# A nanobody interface on Vibrio zonular occludens toxin (Zot)

Target, Zot: MINKGSLTFFYGKTGTGNCAFLKKIASEKAAVLLSEHEWLSTLYPGLVISHDDYLAYSSRLKPRIKSYTQHILSIGTNVVMDFPAQTRQQRRWFLDLVTEIKAKHELILISDHHVIHQPEACFGADFGVSEVPDVSEGLVIRTC

Starting nanobody, numbered sequentially like the target: EVQLVESGGGLVQAGGSLRLSCVASGIDISRASLAWYRQPPGNERDWVATISRDSTYYADSVKGRFTVSRDNAKNTLYLQMNSLEPEDTATYYCWDGWRRIWGQGTLVTVSS

Predicted structure:
């Protein structure tokens, strides 16, 4: 019987984190790294301009990626997802993904920074709505 | 290449007004969703206001005092700040959430 892989995703204040950190975590976990920004930019070049564009194209992508991620996890491979987790609804999508196949998950809280680094496009889209993760959500949380 | 450049910050007395500008290059601001954030000295960066198409959204602490708008011909986002209070003192930043790009910021100091 193959143990399922674990899903890792991230929460942080707007502008925290960077591509190097994300890639480091994926390397440490020997995980497949999935980036929403890479997928949407490749599939819809130049078409995501507004929040409404993002929502429209993300809603087309997420069901396919959910199924694909569930298959990867089911064969014992870890996945790190660079997809938005700023709101309870966004985090619920991740929880549904892992719960349906009884896989483990981890939400990494990105440390607070008072100094803003130039952001990179490899963290999930962030339109300013943020809800601090709460223990009532059933999340397995790790602070970095 | 997308860039956001803020300007218009300065020193203003409590009760005064100030208008900040964020000039965008490399994106069409008429369709973009952009936001203003502020970072008070020694504190975290806080959301202030968002404009998305014709809709505007504000943090409770600034409602009725601040207005976000844009000028499509100049590709510029504005933040009109009225009835300023000392707690509005901060560096103000423009933010593009899809591209995850900040401007370099403009300092607003409100003296009592």
């Amino acid at each position: 019987m193959i143990n399922k892989g674990s899903l890792t995703f991230f929460y942080g204040k707007t502008g925290t984190g960077n591509c190097a950190f994300l890639k480091k975590i994926a390397s440490e976990k020997a995980a497949v790294l999935l980036s929403e920004h890479e997928w949407l930019s490749t599939l819809y070049p130049g078409l995501v301009i507004s929040h409404d564009d993002y929502l429209a194209y993300s809603s087309r992508l997420k069901p396919r990626i959910k199924s694909y991620t569930q298959h990867i996890l089911s064969i014992g491979t870890n996945v790190v997802m660079d997809f938005p987790a700023q709101t309870r609804q966004q985090r619920r999508w991740f929880l549904d993904l892992v719960t349906e196949i009884k896989a483990k998950h981890e939400l990494i809280l990105i440390s607070d920074h008072h100094v803003i680094h130039q952001p990179e496009a490899c963290f999930g889209a962030d339109f300013g709505v943020s809800e601090v993760p709460d223990v009532s959500e059933g999340l397995v949380i790790r602070t970095c | 290449e997308v860039q956001l450049v803020e300007s218009g910050g300065g020193l203003v007395q409590a009760g005064g007004s100030l208008r900040l500008s964020c000039v965008a290059s490399g994106i069409d601001i008429s369709r973009a969703s952009l936001a203003w954030y502020r970072q008070p000295p020694g504190n975290e960066r806080d959301w202030v206001a968002t404009i998305s198409r014709d809709s505007t959204y504000y943090a409770d602490s600034v409602k009725g005092r601040f207005t976000v708008s844009r000028d499509n011909a100049k590709n510029t986002l504005y933040l009109q700040m009225n009835s300023l209070e000392p707690e509005d003192t901060a560096t103000y930043y423009c933010w593009d959430g899809w591209r995850r790009i900040w401007g370099q910021g403009t300092l607003v100091t409100v003296s009592s």

All structures here are computer-generated, and every effect on binding is predicted from them rather than measured.

## CDR1 and CDR3 contacts

Trial 1 combines S33→N and G97→L in the binder. S33, in CDR1, rests against target S50, H51 and F127 and hydrogen-bonds to the H51 backbone. G97, in CDR3, makes a backbone-to-backbone hydrogen bond with target D126. The change is predicted to hurt binding badly, so the starting design remains the running best. The variant has no reliable pose from which to read contacts, but either larger side chain could crowd a close approach to the target.

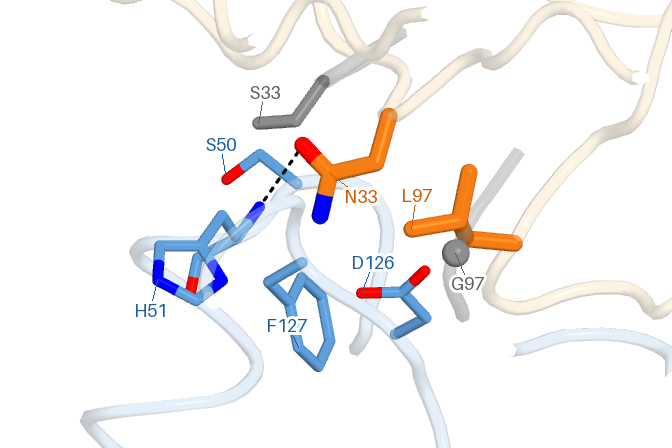
S33→N and G97→L near target S50, H51, D126 and F127, with old side chains gray, new ones orange and target residues blue. These views use one predicted model apiece and draw its polar contacts as dashes; only those that persist from model to model count as bonds in the text.

Trial 2 tries R99→I and I101→V in CDR3, where R99 hydrogen-bonds to the backbone of target V48 and I101 only grazes target P119. Modelled binding drops. Isoleucine cannot make arginine's side-chain bond, but with the pose uncertain, the cause stays open.

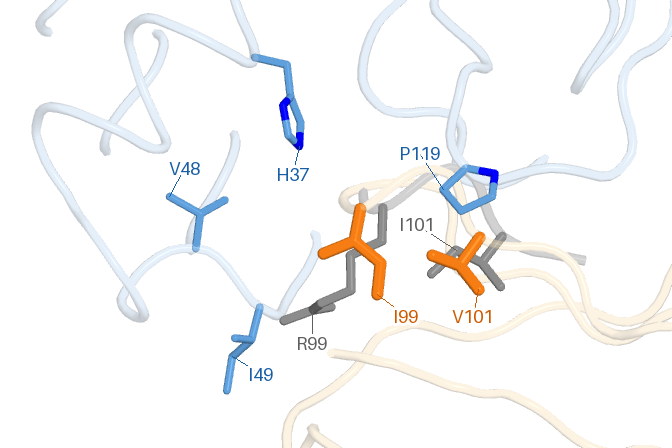
R99→I and I101→V with target H37, V48, I49 and P119.

Trial 3 makes R31→K and R100→N. R31, in CDR1, lies against target I49 and forms a salt bridge with target D53. R100, in CDR3, rests on target F123 and hydrogen-bonds to the G124 backbone. For this binder, predicted association is strongly disfavored relative to the running best. No dependable pose emerges, though asparagine may be too short to stand in for arginine.

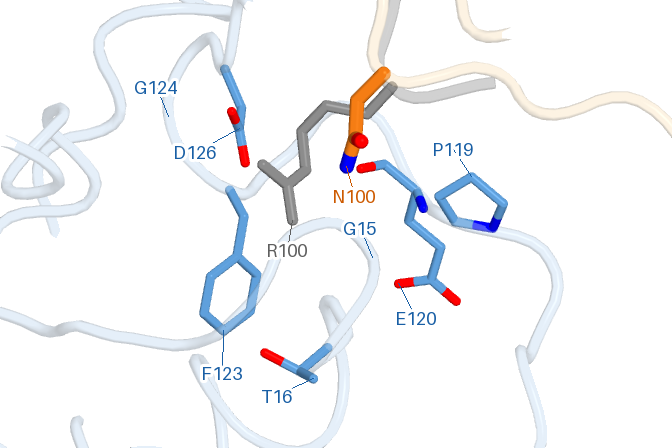
R100→N, overlaid on the earlier pose, with target F123, G124 and D126.

Trial 4 pairs S33→M, at the contact with target H51, with R100→K, at the contact with F123 and G124. The change is expected to weaken binding greatly. The pose is unresolved. Methionine may be too bulky, and lysine keeps the charge but lacks arginine's flat, hydrogen-bonding guanidinium group.

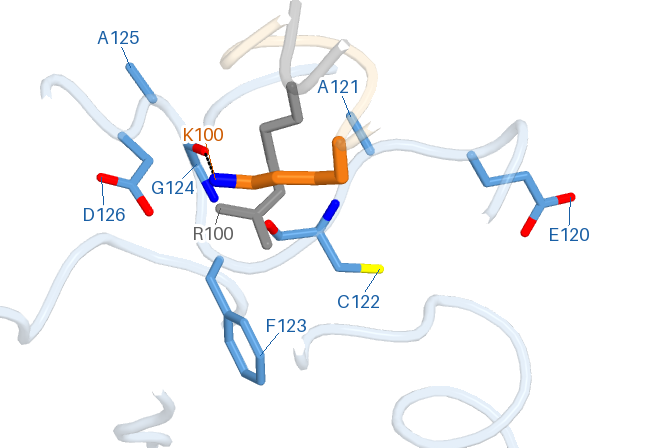
R100→K with target F123, G124 and D126.

Trial 5 tries W95→N and R100→Y. W95, in CDR3, covers target T14 and G15 and hydrogen-bonds to the D126 backbone, while R100 meets the same loop at F123 and G124. Binding falls steeply, per the model. There is no trustworthy pose, but the pair gives up both a broad packing surface and a positive charge, and either may matter.

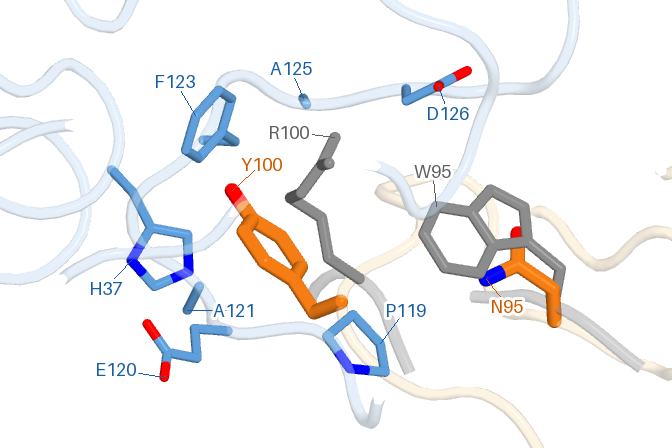
W95→N and R100→Y, overlaid on the earlier pose, with target F123, A125 and D126.

## The target's I49–D53 stretch and nearby loops

Trial 6 makes R31→P and A32→K in CDR1. R31 contacts target I49 and D53, and A32 just brushes I49 and S50. The variant's computed association is heavily disfavored against the running best. Its placement is uncertain. Proline could distort the loop, or lysine could be too large for alanine's space.

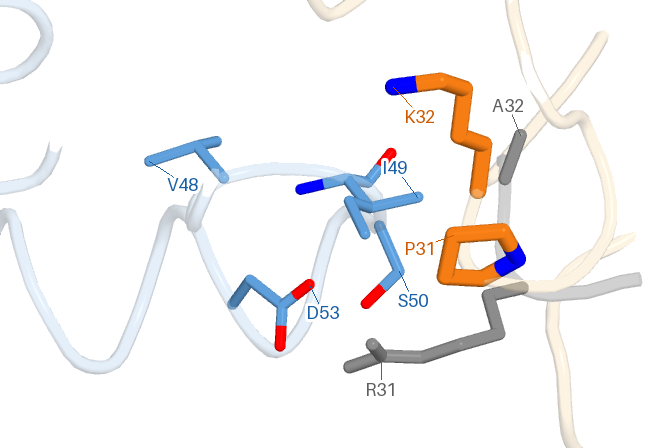
R31→P and A32→K, overlaid on the earlier pose, with target I49, S50 and D53.

Trial 7 combines R53→L and R100→S. Binder R53, in CDR2, forms a salt bridge with target D52, and R100 contacts target F123 and G124. The change is predicted to hurt binding severely. No clear pose is found, but removing positive charge near acidic parts of the target is a plausible cost.

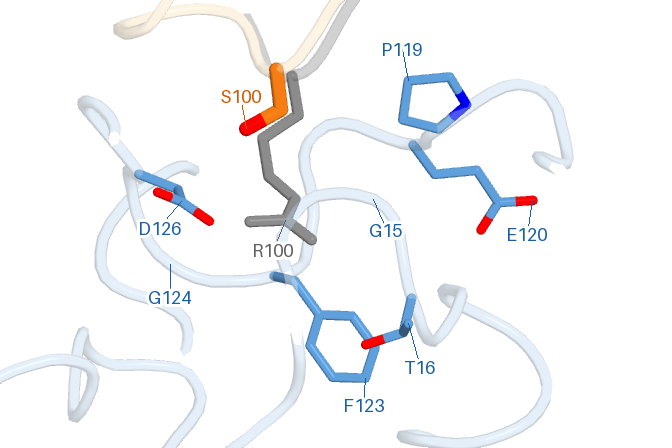
R100→S, overlaid on the earlier pose, with target F123, G124 and D126.

Trial 8 tries R31→K and R53→K, replacing the arginines that pair with target D53 and D52, respectively. Predicted binding declines, and the pose is unreliable. Both charges survive, so arginine's shape or reach may matter at one or both sites.

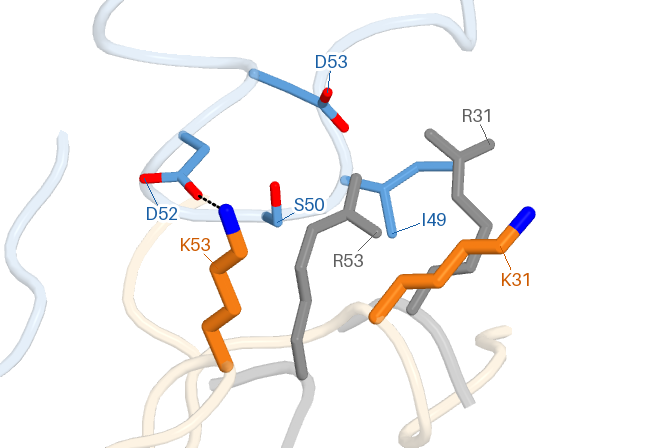
R31→K and R53→K with target I49, S50, D52 and D53.

Trial 9 makes D28→I and R100→N. D28, in CDR1, has only a glancing contact with target I49, whereas R100 leans on F123 and bonds to G124. Association is predicted to be far less favorable than for the running best. Without a firm pose, suspicion falls on the better-connected R100, though neither substitution is tested alone.

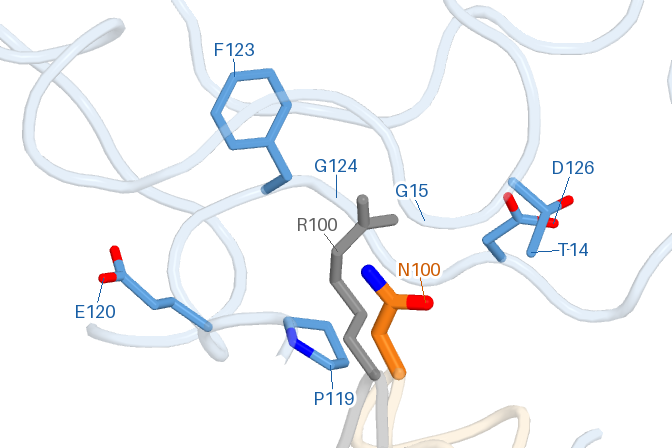
R100→N, overlaid on the earlier pose, with target P119, F123, G124 and D126.

## CDR3 and the neighboring CDR positions

Trial 10 pairs W95→G with R100→N, replacing the side chains that lie on target T14, G15 and F123. The change hurts predicted binding, though less than the earlier pairs containing R100→N. The pose is undetermined, and nothing in the contacts explains why deleting a tryptophan gives the milder loss.

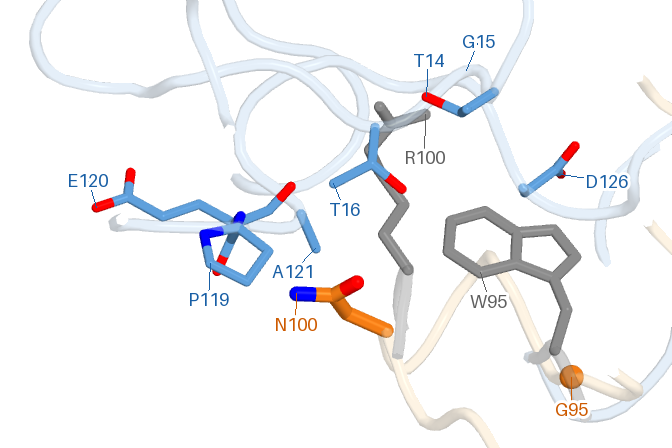
W95→G and R100→N with target T14, G15, T16 and D126.

Trial 11 tries D28→I, at the light contact with target I49, and R99→Q, at the hydrogen bond to the V48 backbone. Binding goes down in the model. Glutamine can still donate hydrogen bonds, but no credible pose shows whether it does, so the loss is unexplained.

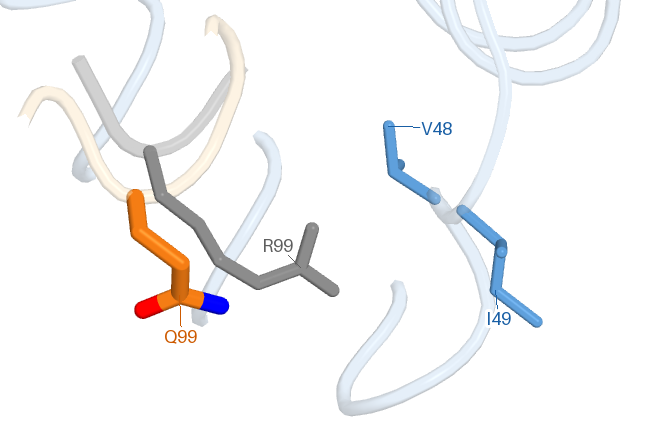
R99→Q with target V48 and I49.

Trial 12 makes S33→R and I101→R. S33 sits against target S50, H51 and F127, and I101 skims P119. For this binder, modelled association is sharply disfavored relative to the running best. Although the pose is unsettled, the result fits the idea, raised by asparagine and methionine, that position 33 has little spare room.

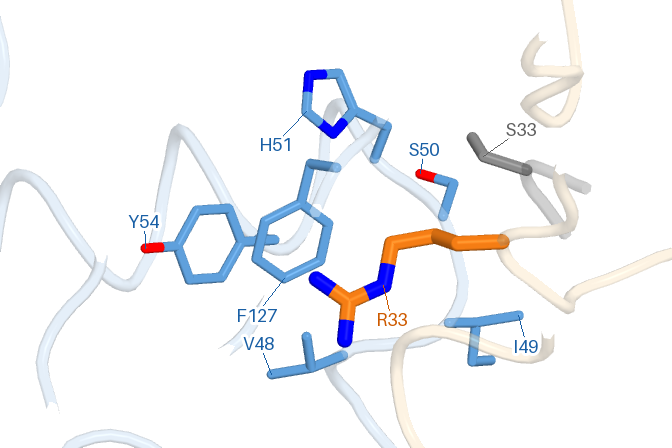
S33→R with target S50, H51, Y54 and F127.

Trial 13 combines W95→F and I101→R. W95 contacts target T14, G15 and D126, while I101 lies at the fringe by P119. The change is expected to weaken binding. No pose is reliable. Phenylalanine stays aromatic but lacks the indole NH, so a lost bond to the D126 backbone may contribute.

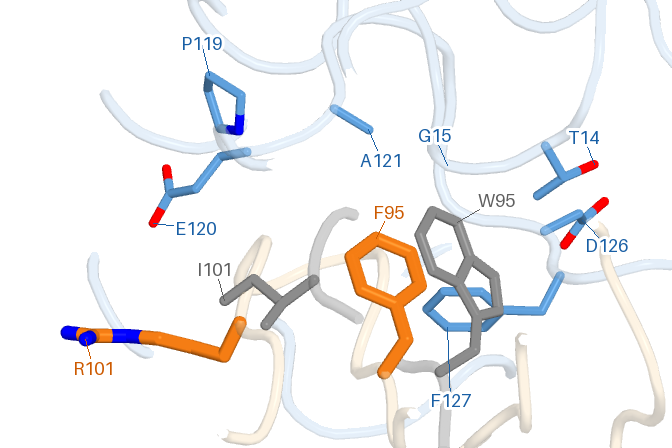
W95→F and I101→R with target T14, G15, P119 and D126.

## CDR2 and the middle of CDR3

Trial 14 tries S52→Y and W98→L. Binder S52, in CDR2, lightly touches target H51, and W98, in CDR3, nestles among target H37, L40, V48 and Y54. Computed binding drops, with no convincing pose. Leucine probably fills this largely hydrophobic site less well than tryptophan, though the added tyrosine could also interfere.

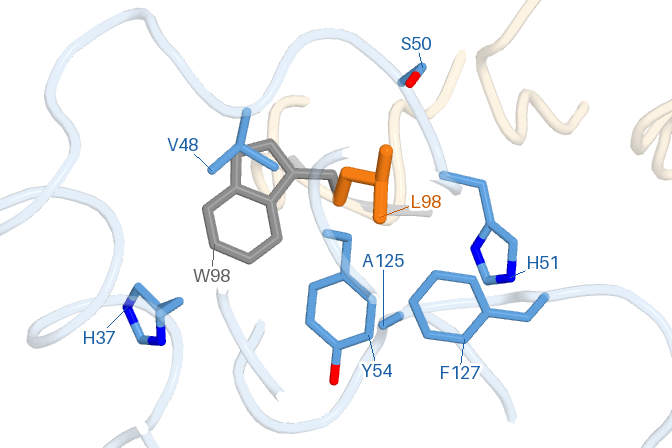
W98→L with target H37, V48, H51 and Y54.

Trial 15 makes S52→D and R99→F. S52 is marginal to target H51, and R99 hydrogen-bonds to the V48 backbone. For the binder carrying both, predicted association is favored over the running best, and both are carried forward.

The new residues' own contacts do not explain the gain. F99 only grazes target A121, and binder D52 sits near target D52, a pairing of like charges. Elsewhere, binder R100 gains a salt bridge with target D126, while framework Y37 loses a hydrogen bond to target T14. The loops may have settled into a better arrangement, but neither substitution can be credited alone. R99's hydrogen bond appears dispensable.

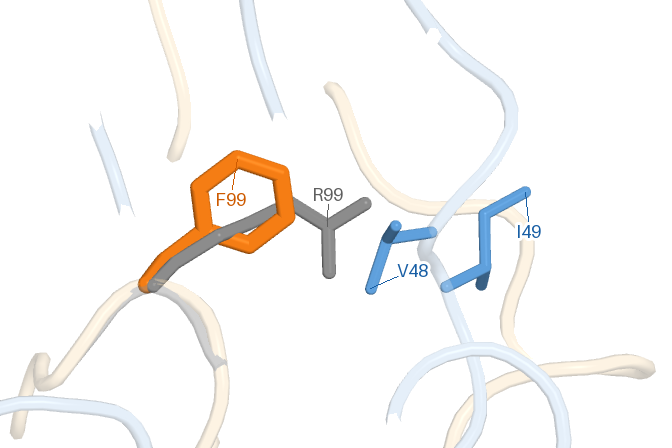
R99→F with target V48 and I49.

Trial 16 applies G97→F and W98→S to this running best. G97 pairs with the backbone of target D126. W98 now lies against target H37, L40, V48, Y54 and A125, with hydrogen bonds to H37 and the V48 backbone. The change is predicted to damage binding greatly. The pose is ill-defined, but the pair probably adds bulk where the backbones meet and empties the site the tryptophan filled.

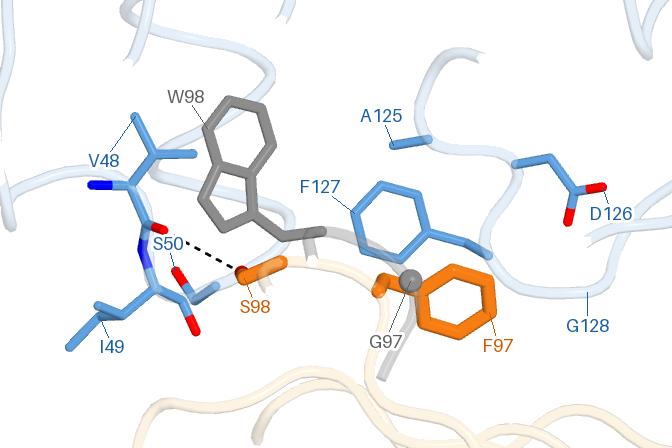
G97→F and W98→S with target V48, A125, D126 and F127.

## CDR1 and CDR2 near target S50 and H51

Trial 17 tries A32→Y and R53→D. A32 brushes target I49 and S50, and binder R53 now only skirts target S50, D52 and D53. Binding plunges, according to the model. With no secure pose, the candidate causes are crowding by tyrosine and repulsion between another acid and the target's aspartates.

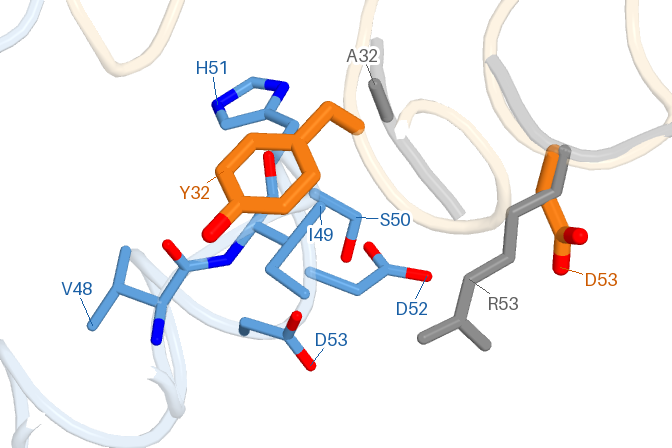
A32→Y and R53→D, overlaid on the earlier pose, with target I49, S50, D52 and D53.

Trial 18 makes S33→T and Y57→S. In the running best, S33 hydrogen-bonds to the target H51 backbone and rests on F127, while Y57, in CDR2, has no persistent target contact. This variant's association is predicted to be favored over the running best, and both substitutions are kept.

T33 preserves the hydrogen bond and packs against H51 as well as F127, whereas S57 also makes no lasting contact. Threonine plausibly helps by keeping the hydroxyl and adding only a methyl group, although an indirect effect of Y57→S cannot be excluded.

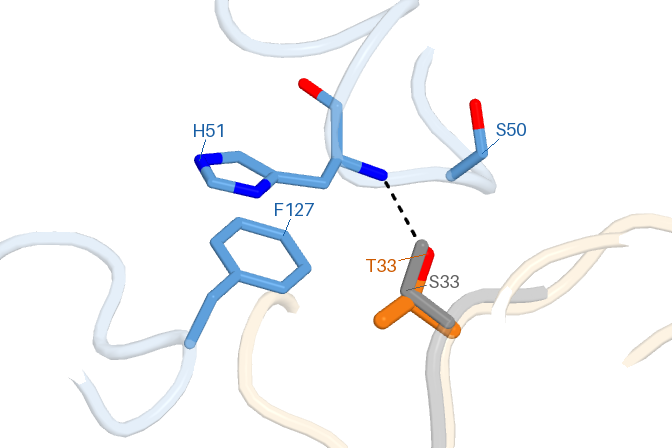
S33→T with target S50, H51 and F127.

## The whole interface

The best design overall carries S33→T, S52→D, Y57→S and R99→F. It is predicted to bind far better than the start, with moderate confidence in the modelled interface.

Final nanobody: EVQLVESGGGLVQAGGSLRLSCVASGIDISRATLAWYRQPPGNERDWVATIDRDSTSYADSVKGRFTVSRDNAKNTLYLQMNSLEPEDTATYYCWDGWFRIWGQGTLVTVSS

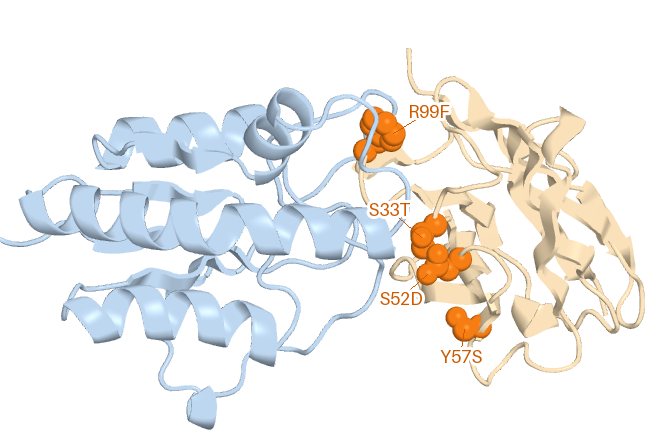
The final complex, with the target pale blue, the binder pale orange and side chains that differ from the start as orange spheres.

## What the predictions favor on Zot

Because every trial changes a pair of residues, these preferences are inferences. The predictions favor keeping the binder's CDR3 core. Tryptophan at 95 covers target T14 and G15 and bonds to the D126 backbone, and glycine at 97 lets the backbones pair. Tryptophan at 98 fills the site lined by target H37, L40, S41, V48 and Y54. Arginine at 100 lies on target F123, bonds to the T16 and G124 backbones and forms a salt bridge with D126. Every variant replacing one of these fares worse, including those with W95→F or R100→K.

In CDR1, the predictions favor a small hydroxyl side chain at 33, threonine in the best design, facing target H51 and F127. They also favor leaving A32 small and keeping R31 against target I49. The untested framework residues complete the interface: Y37 and W102 lie on target T14, and E44 pairs with target K13.

The computed results argue against bulk at binder positions 32, 33 and 97, smaller side chains at 95 and 98, and any of the tested replacements for R100. An acid at 53 is also suspect, although one at 52 is tolerated alongside F99 despite the nearby target D52.